Scientist: What surface does the binder cover on this target, a toxin from Bacteroidota?

Colleague: A mostly helical face and a short strand beside it, with aromatic, aliphatic and acidic side chains.

Scientist: The target sequence is: MANYLLSKKATKDLSEIWNYTFDIWSETQADNYYMMLLDACQDISEKKIKGKKYPEIASTVLGARIGQHIVFYKWVSPSRIIVARILHSRMDLRNRILE

The starting design, a 94-residue minibinder, is: MSEEEIKKFKEQKEKEKKNSKEYNELSKRLKEILEEYVNYAASNKEIKELMKEGMEKLRILKKALQNGEIKFEEALNFLDEFEEELKKKIKEKQ

What is the evidence?

Colleague: Every structure and binding outcome here is computed, not measured. Each trial edits the best design so far and is compared with it.

Scientist: What happens with aspartate in place of Asn24, in the binder's first helix?

Colleague: It is predicted to be neutral. Neither side chain keeps steady contact with the target, and the edit is not kept.

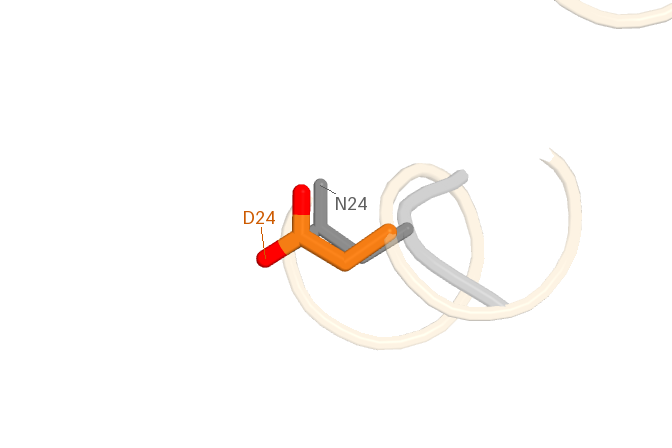
Aspartate in place of binder Asn24, with no target residue near enough to draw; close-ups show old side chains gray, new ones orange and target residues blue. Each close-up shows one of several predicted models, with close polar atoms joined by dashes; the text goes by what most predictions agree on, which may be fewer bonds.

Scientist: And glutamate in place of Lys48, in the binder's second helix?

Colleague: That is predicted to be deleterious. Both rest against target Met35, but the salt bridge to target Asp39 gives way to neighboring negative charges, a plausible cost in this design.

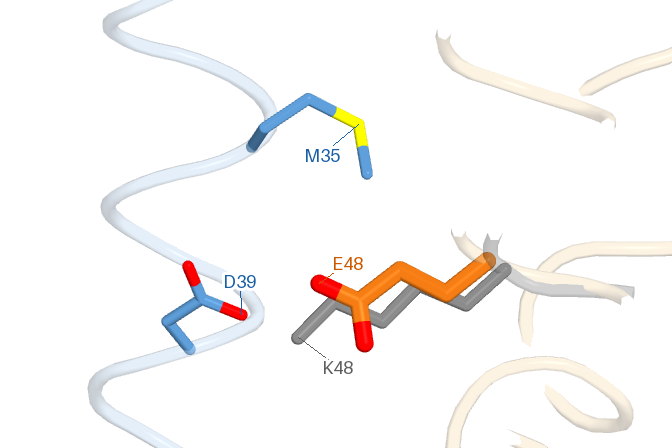
Glutamate in place of binder Lys48, with target Met35 and Asp39.

Scientist: What about glutamate in place of Ala42, in the first helix?

Colleague: It is predicted to be severely damaging. Alanine sits against target Tyr4, whereas the variant cannot be placed on the target reliably. A long, charged side chain may not fit there.

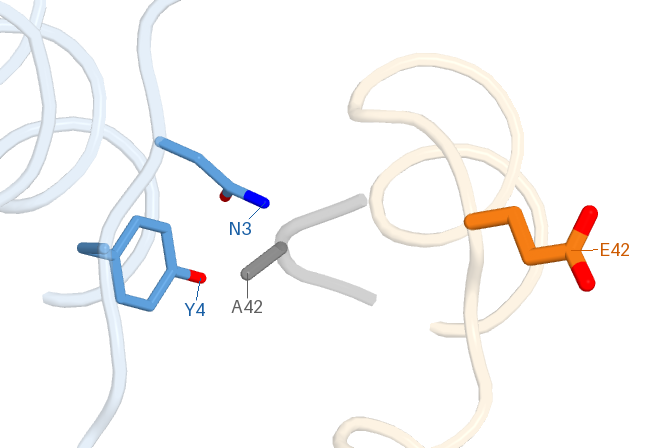
Glutamate in place of binder Ala42, overlaid on the earlier pose, with target Asn3 and Tyr4.

Scientist: How does leucine in place of Glu35 fare, in the same helix?

Colleague: It is predicted to be strongly deleterious. Leucine keeps contact with target Thr11 and Ser15 and adds Leu14, but cannot hydrogen-bond to Ser15 as glutamate does. Binder Arg59 also loses its hydrogen bond to target Thr28. These shifts do not clearly explain so large a drop.

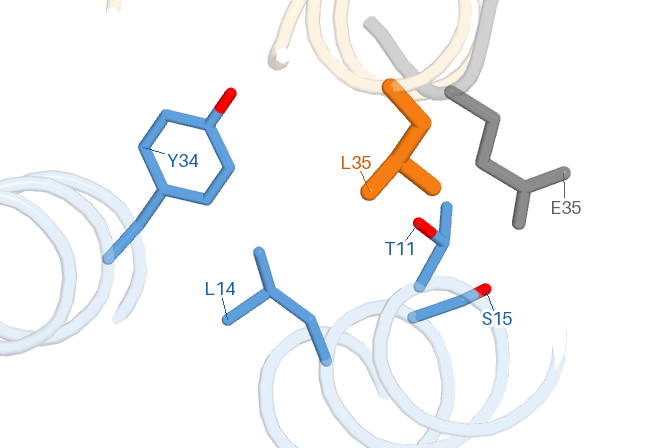
Leucine in place of binder Glu35, with target Thr11, Leu14, Ser15 and Tyr34.

Scientist: And glutamine in place of Leu30, also in the first helix?

Colleague: The edit is predicted to be damaging. Leucine lies against target Trp18, while glutamine only grazes it and the acids Glu27 and Asp31. It seems to give up hydrophobic contact for little in return.

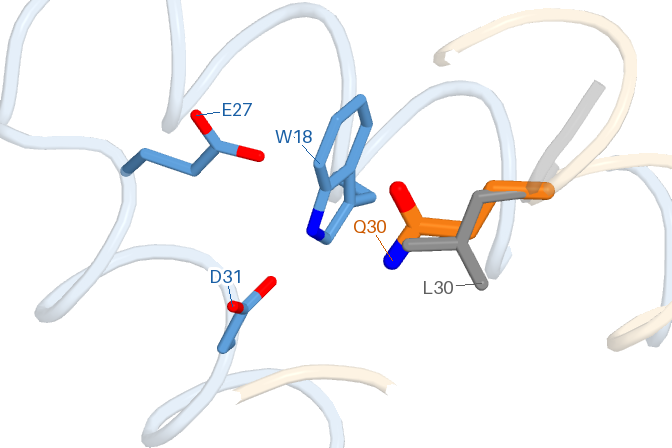
Glutamine in place of binder Leu30, with target Trp18, Glu27 and Asp31.

Scientist: What about lysine in place of Leu30?

Colleague: That is predicted to be beneficial. Lysine keeps the contact with target Trp18 and forms salt bridges with Glu27 and Asp31. Its hydrocarbon stem probably suits the ring while its positive tip suits the acids. This becomes the best design so far.

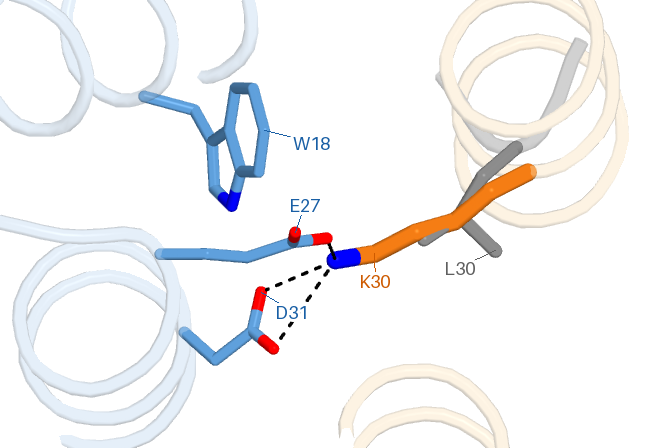
Lysine in place of binder Leu30, with target Trp18, Glu27 and Asp31.

Scientist: Suppose we combine threonine in place of Ser43, in the first helix, with phenylalanine in place of Lys62, in the second?

Colleague: The pair is predicted to be highly damaging. Threonine sits closer against target Asn3 than serine does. Phenylalanine still touches target Glu27 but cannot keep the salt bridge, and binder Arg59 loses its bridge to target Asp31. Lost charge pairing may matter, but neither edit can be singled out.

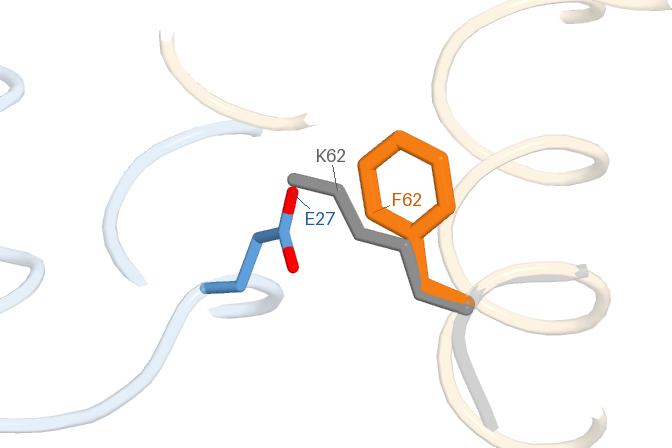
Phenylalanine in place of binder Lys62, with target Glu27.

Scientist: What does proline in place of Ala42 do?

Colleague: It is predicted to be deleterious. Proline keeps contact with target Tyr4 and adds Asn3, but it lacks the backbone hydrogen that helices use for bonding and may strain this one.

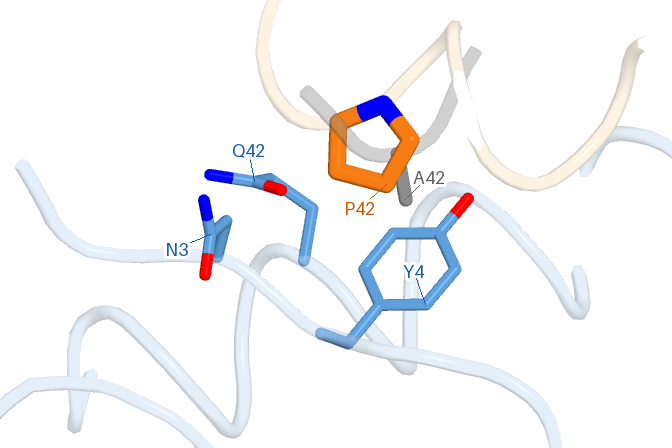
Proline in place of binder Ala42, with target Asn3, Tyr4 and Gln42.

Scientist: And phenylalanine in place of Arg59, in the second helix?

Colleague: This substitution is predicted to be damaging. Arginine lies against target Glu27, hydrogen-bonds to Thr28 and forms a salt bridge with Asp31. The ring merely brushes Thr28, and seems a poor match for this polar, acidic patch.

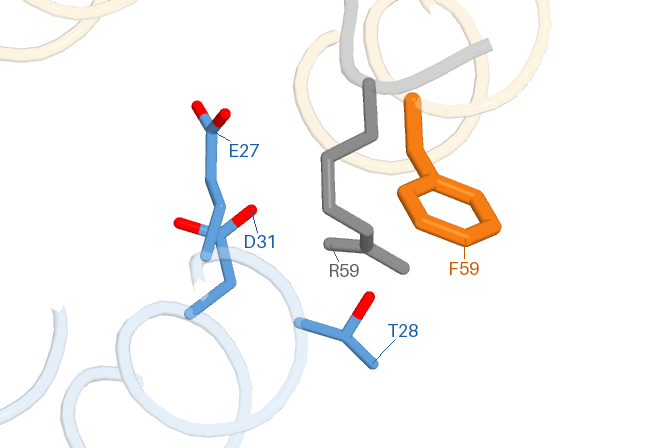
Phenylalanine in place of binder Arg59, with target Glu27, Thr28 and Asp31.

Scientist: How about leucine in place of Ala42?

Colleague: It is predicted to be strongly deleterious. Leucine reaches beyond target Tyr4 to Leu6 and Leu38, while binder Arg59 loses its hydrogen bond to target Thr28. Extra contact need not mean a better fit: with glutamate and proline also faring poorly, the site seems to favor something small and helix-friendly.

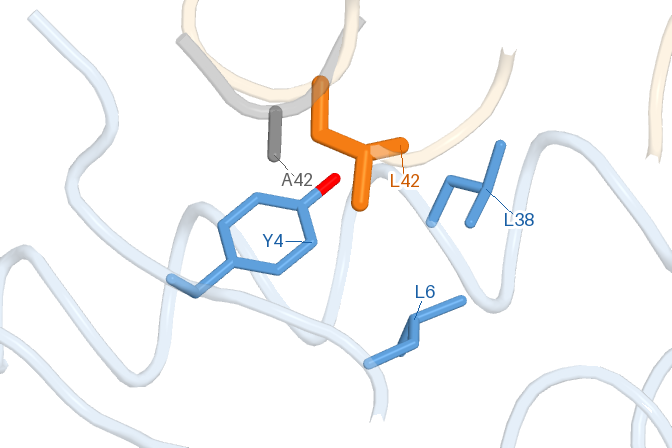
Leucine in place of binder Ala42, with target Tyr4, Leu6 and Leu38.

Scientist: What comes of phenylalanine in place of Lys30 with histidine in place of Lys48?

Colleague: Together they are predicted to be severely damaging. Phenylalanine has no lasting target contact, giving up Trp18, Glu27 and Asp31. Histidine stays against target Met35 and trades the salt bridge with Asp39 for a hydrogen bond. The losses at position 30 look larger, but the effects cannot be separated.

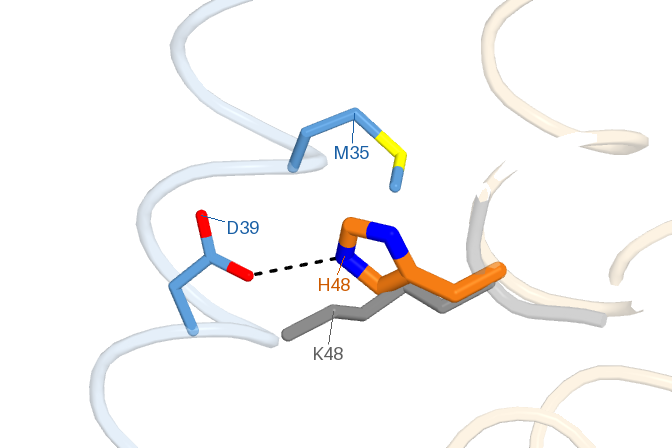
Histidine in place of binder Lys48, with target Met35 and Asp39.

Scientist: And aspartate in place of Asn24 with phenylalanine in place of Met51, in the second helix?

Colleague: The combination is predicted to be advantageous. Methionine scarcely reaches target Tyr34, whereas phenylalanine nestles against Tyr34 and Met35, natural partners for an aromatic ring. Aspartate just skims target Phe22. Its earlier neutral result points toward the phenylalanine, though that edit is not tested alone. Both enter the best design so far.

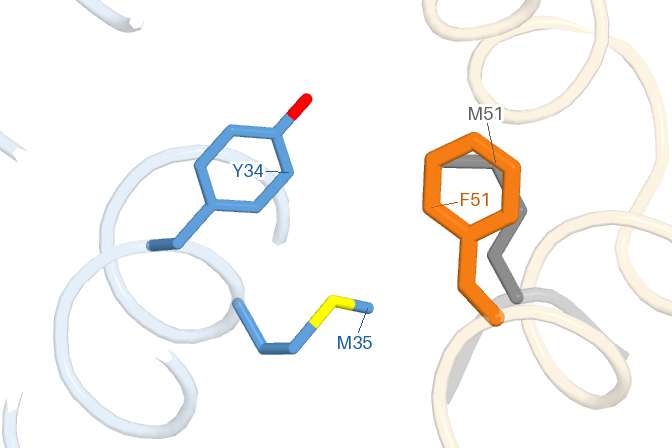
Phenylalanine in place of binder Met51, with target Tyr34 and Met35.

Scientist: What about glutamate in place of Lys62?

Colleague: It is predicted to be tolerated, with little change. The salt bridge to target Glu27 becomes a meeting of like charges, and binder Tyr23 takes over from binder Ser27 against target Phe22 and Glu27. That bridge appears dispensable here, but the edit is not kept.

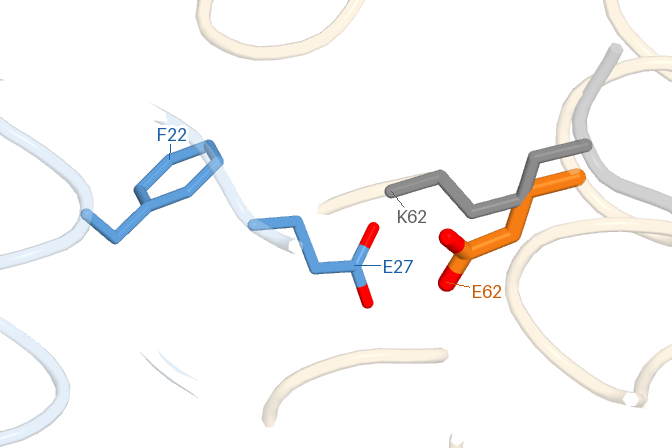
Glutamate in place of binder Lys62, with target Phe22 and Glu27.

Scientist: And isoleucine in place of Glu35?

Colleague: That is predicted to be beneficial, and joins the best design so far. Here glutamate touches target Thr11 but has already lost its hydrogen bond to Ser15. Isoleucine settles against target Leu14 and Ser15, so it may add hydrophobic contact at little cost. The earlier leucine differs in both shape and surrounding design, and either could explain the contrast.

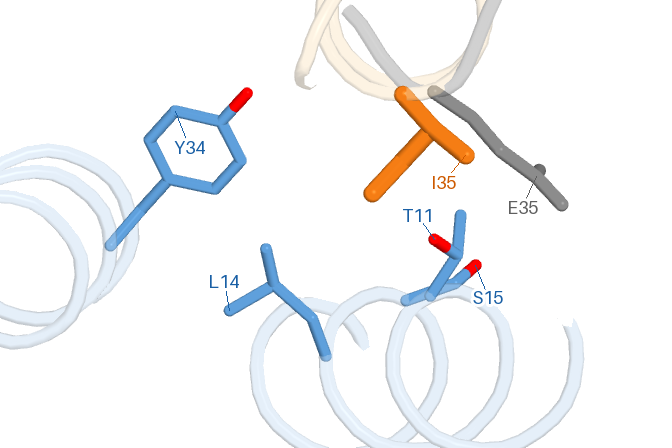
Isoleucine in place of binder Glu35, with target Thr11, Leu14, Ser15 and Tyr34.

Scientist: How does glutamate in place of Lys48 fare in this design?

Colleague: Now it is predicted to be neutral, and Lys48 stays. The salt bridge to target Asp39 again becomes a like-charge encounter, but binder Phe51 regains contact with target Met35, and binder Arg59 its hydrogen bond to target Thr28. These may compensate, so the cost seems to depend on context.

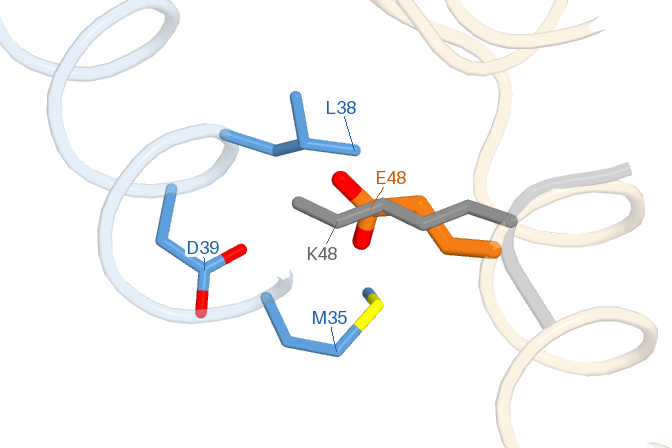
Glutamate in place of binder Lys48, with target Met35, Leu38 and Asp39.

Scientist: What about asparagine in place of Asp24 with phenylalanine in place of Lys28, both in the first helix?

Colleague: The pair is predicted to be neutral and is not kept. Both positions still touch target Phe22, and phenylalanine adds Trp18. Binder Arg59 loses its salt bridge to target Asp31, perhaps offsetting the aromatic contact.

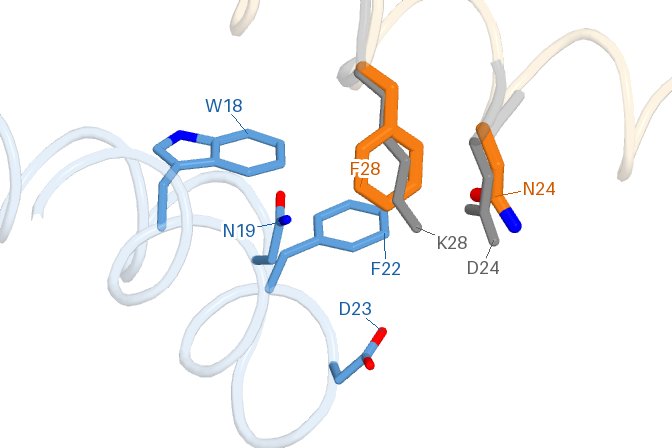
Phenylalanine in place of binder Lys28 and asparagine in place of Asp24, with target Trp18, Asn19, Phe22 and Asp23.

Scientist: And proline in place of Lys31, in that same helix?

Colleague: It is predicted to be highly damaging. Lysine hydrogen-bonds to target Ser15 and Asn19 and lies against Trp18; proline keeps only Trp18. Binder Asp24 and Ser27 lose contacts too, as might follow from a distorted helix.

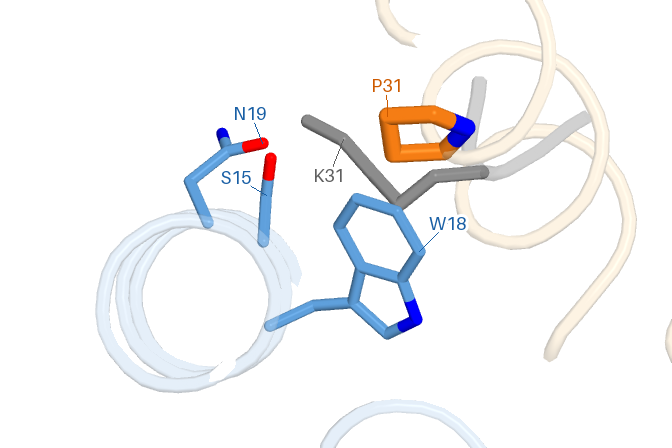
Proline in place of binder Lys31, with target Ser15, Trp18 and Asn19.

Scientist: Which design comes out best overall?

Colleague: The one carrying Asp24, Lys30, Ile35 and Phe51. Its interface is modelled with confidence, and it is predicted to bind far better than the start.

Its sequence is: MSEEEIKKFKEQKEKEKKNSKEYDELSKRKKEILIEYVNYAASNKEIKELFKEGMEKLRILKKALQNGEIKFEEALNFLDEFEEELKKKIKEKQ

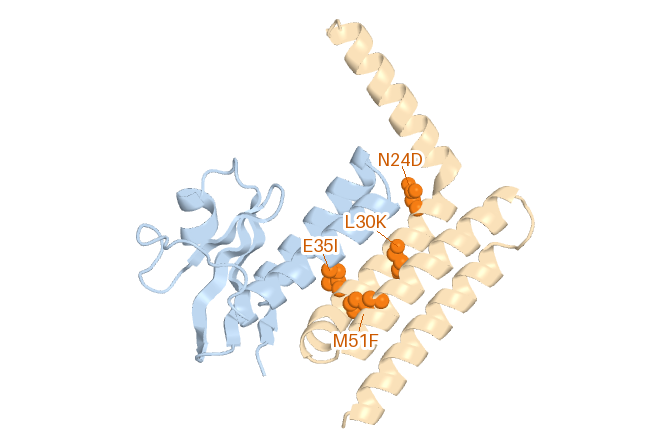
The final complex, with the target pale blue, the binder pale orange and side chains that differ from the start as orange spheres.

Scientist: So what does this target want from a binder?

Colleague: The predictions favor long, positive side chains at binder positions 30 and 59, facing the acidic patch of target Glu27 and Asp31, and lysine at 31, reaching target Ser15, Trp18 and Asn19. For hydrophobic contact, they favor isoleucine at 35 against target Leu14 and probably phenylalanine at 51 against target Tyr34. Position 42, beside target Tyr4, does best as alanine.

Binder Leu34, Val38, Asn39 and Met55 also carry the modelled interface, though no trial varies them. Positive charge matters less consistently at 48, appears optional at 62, and position 24 seems permissive. The predictions argue against proline in the first helix, bulk at 42, an aromatic ring at 59, and assuming that leucine can stand in for isoleucine at 35.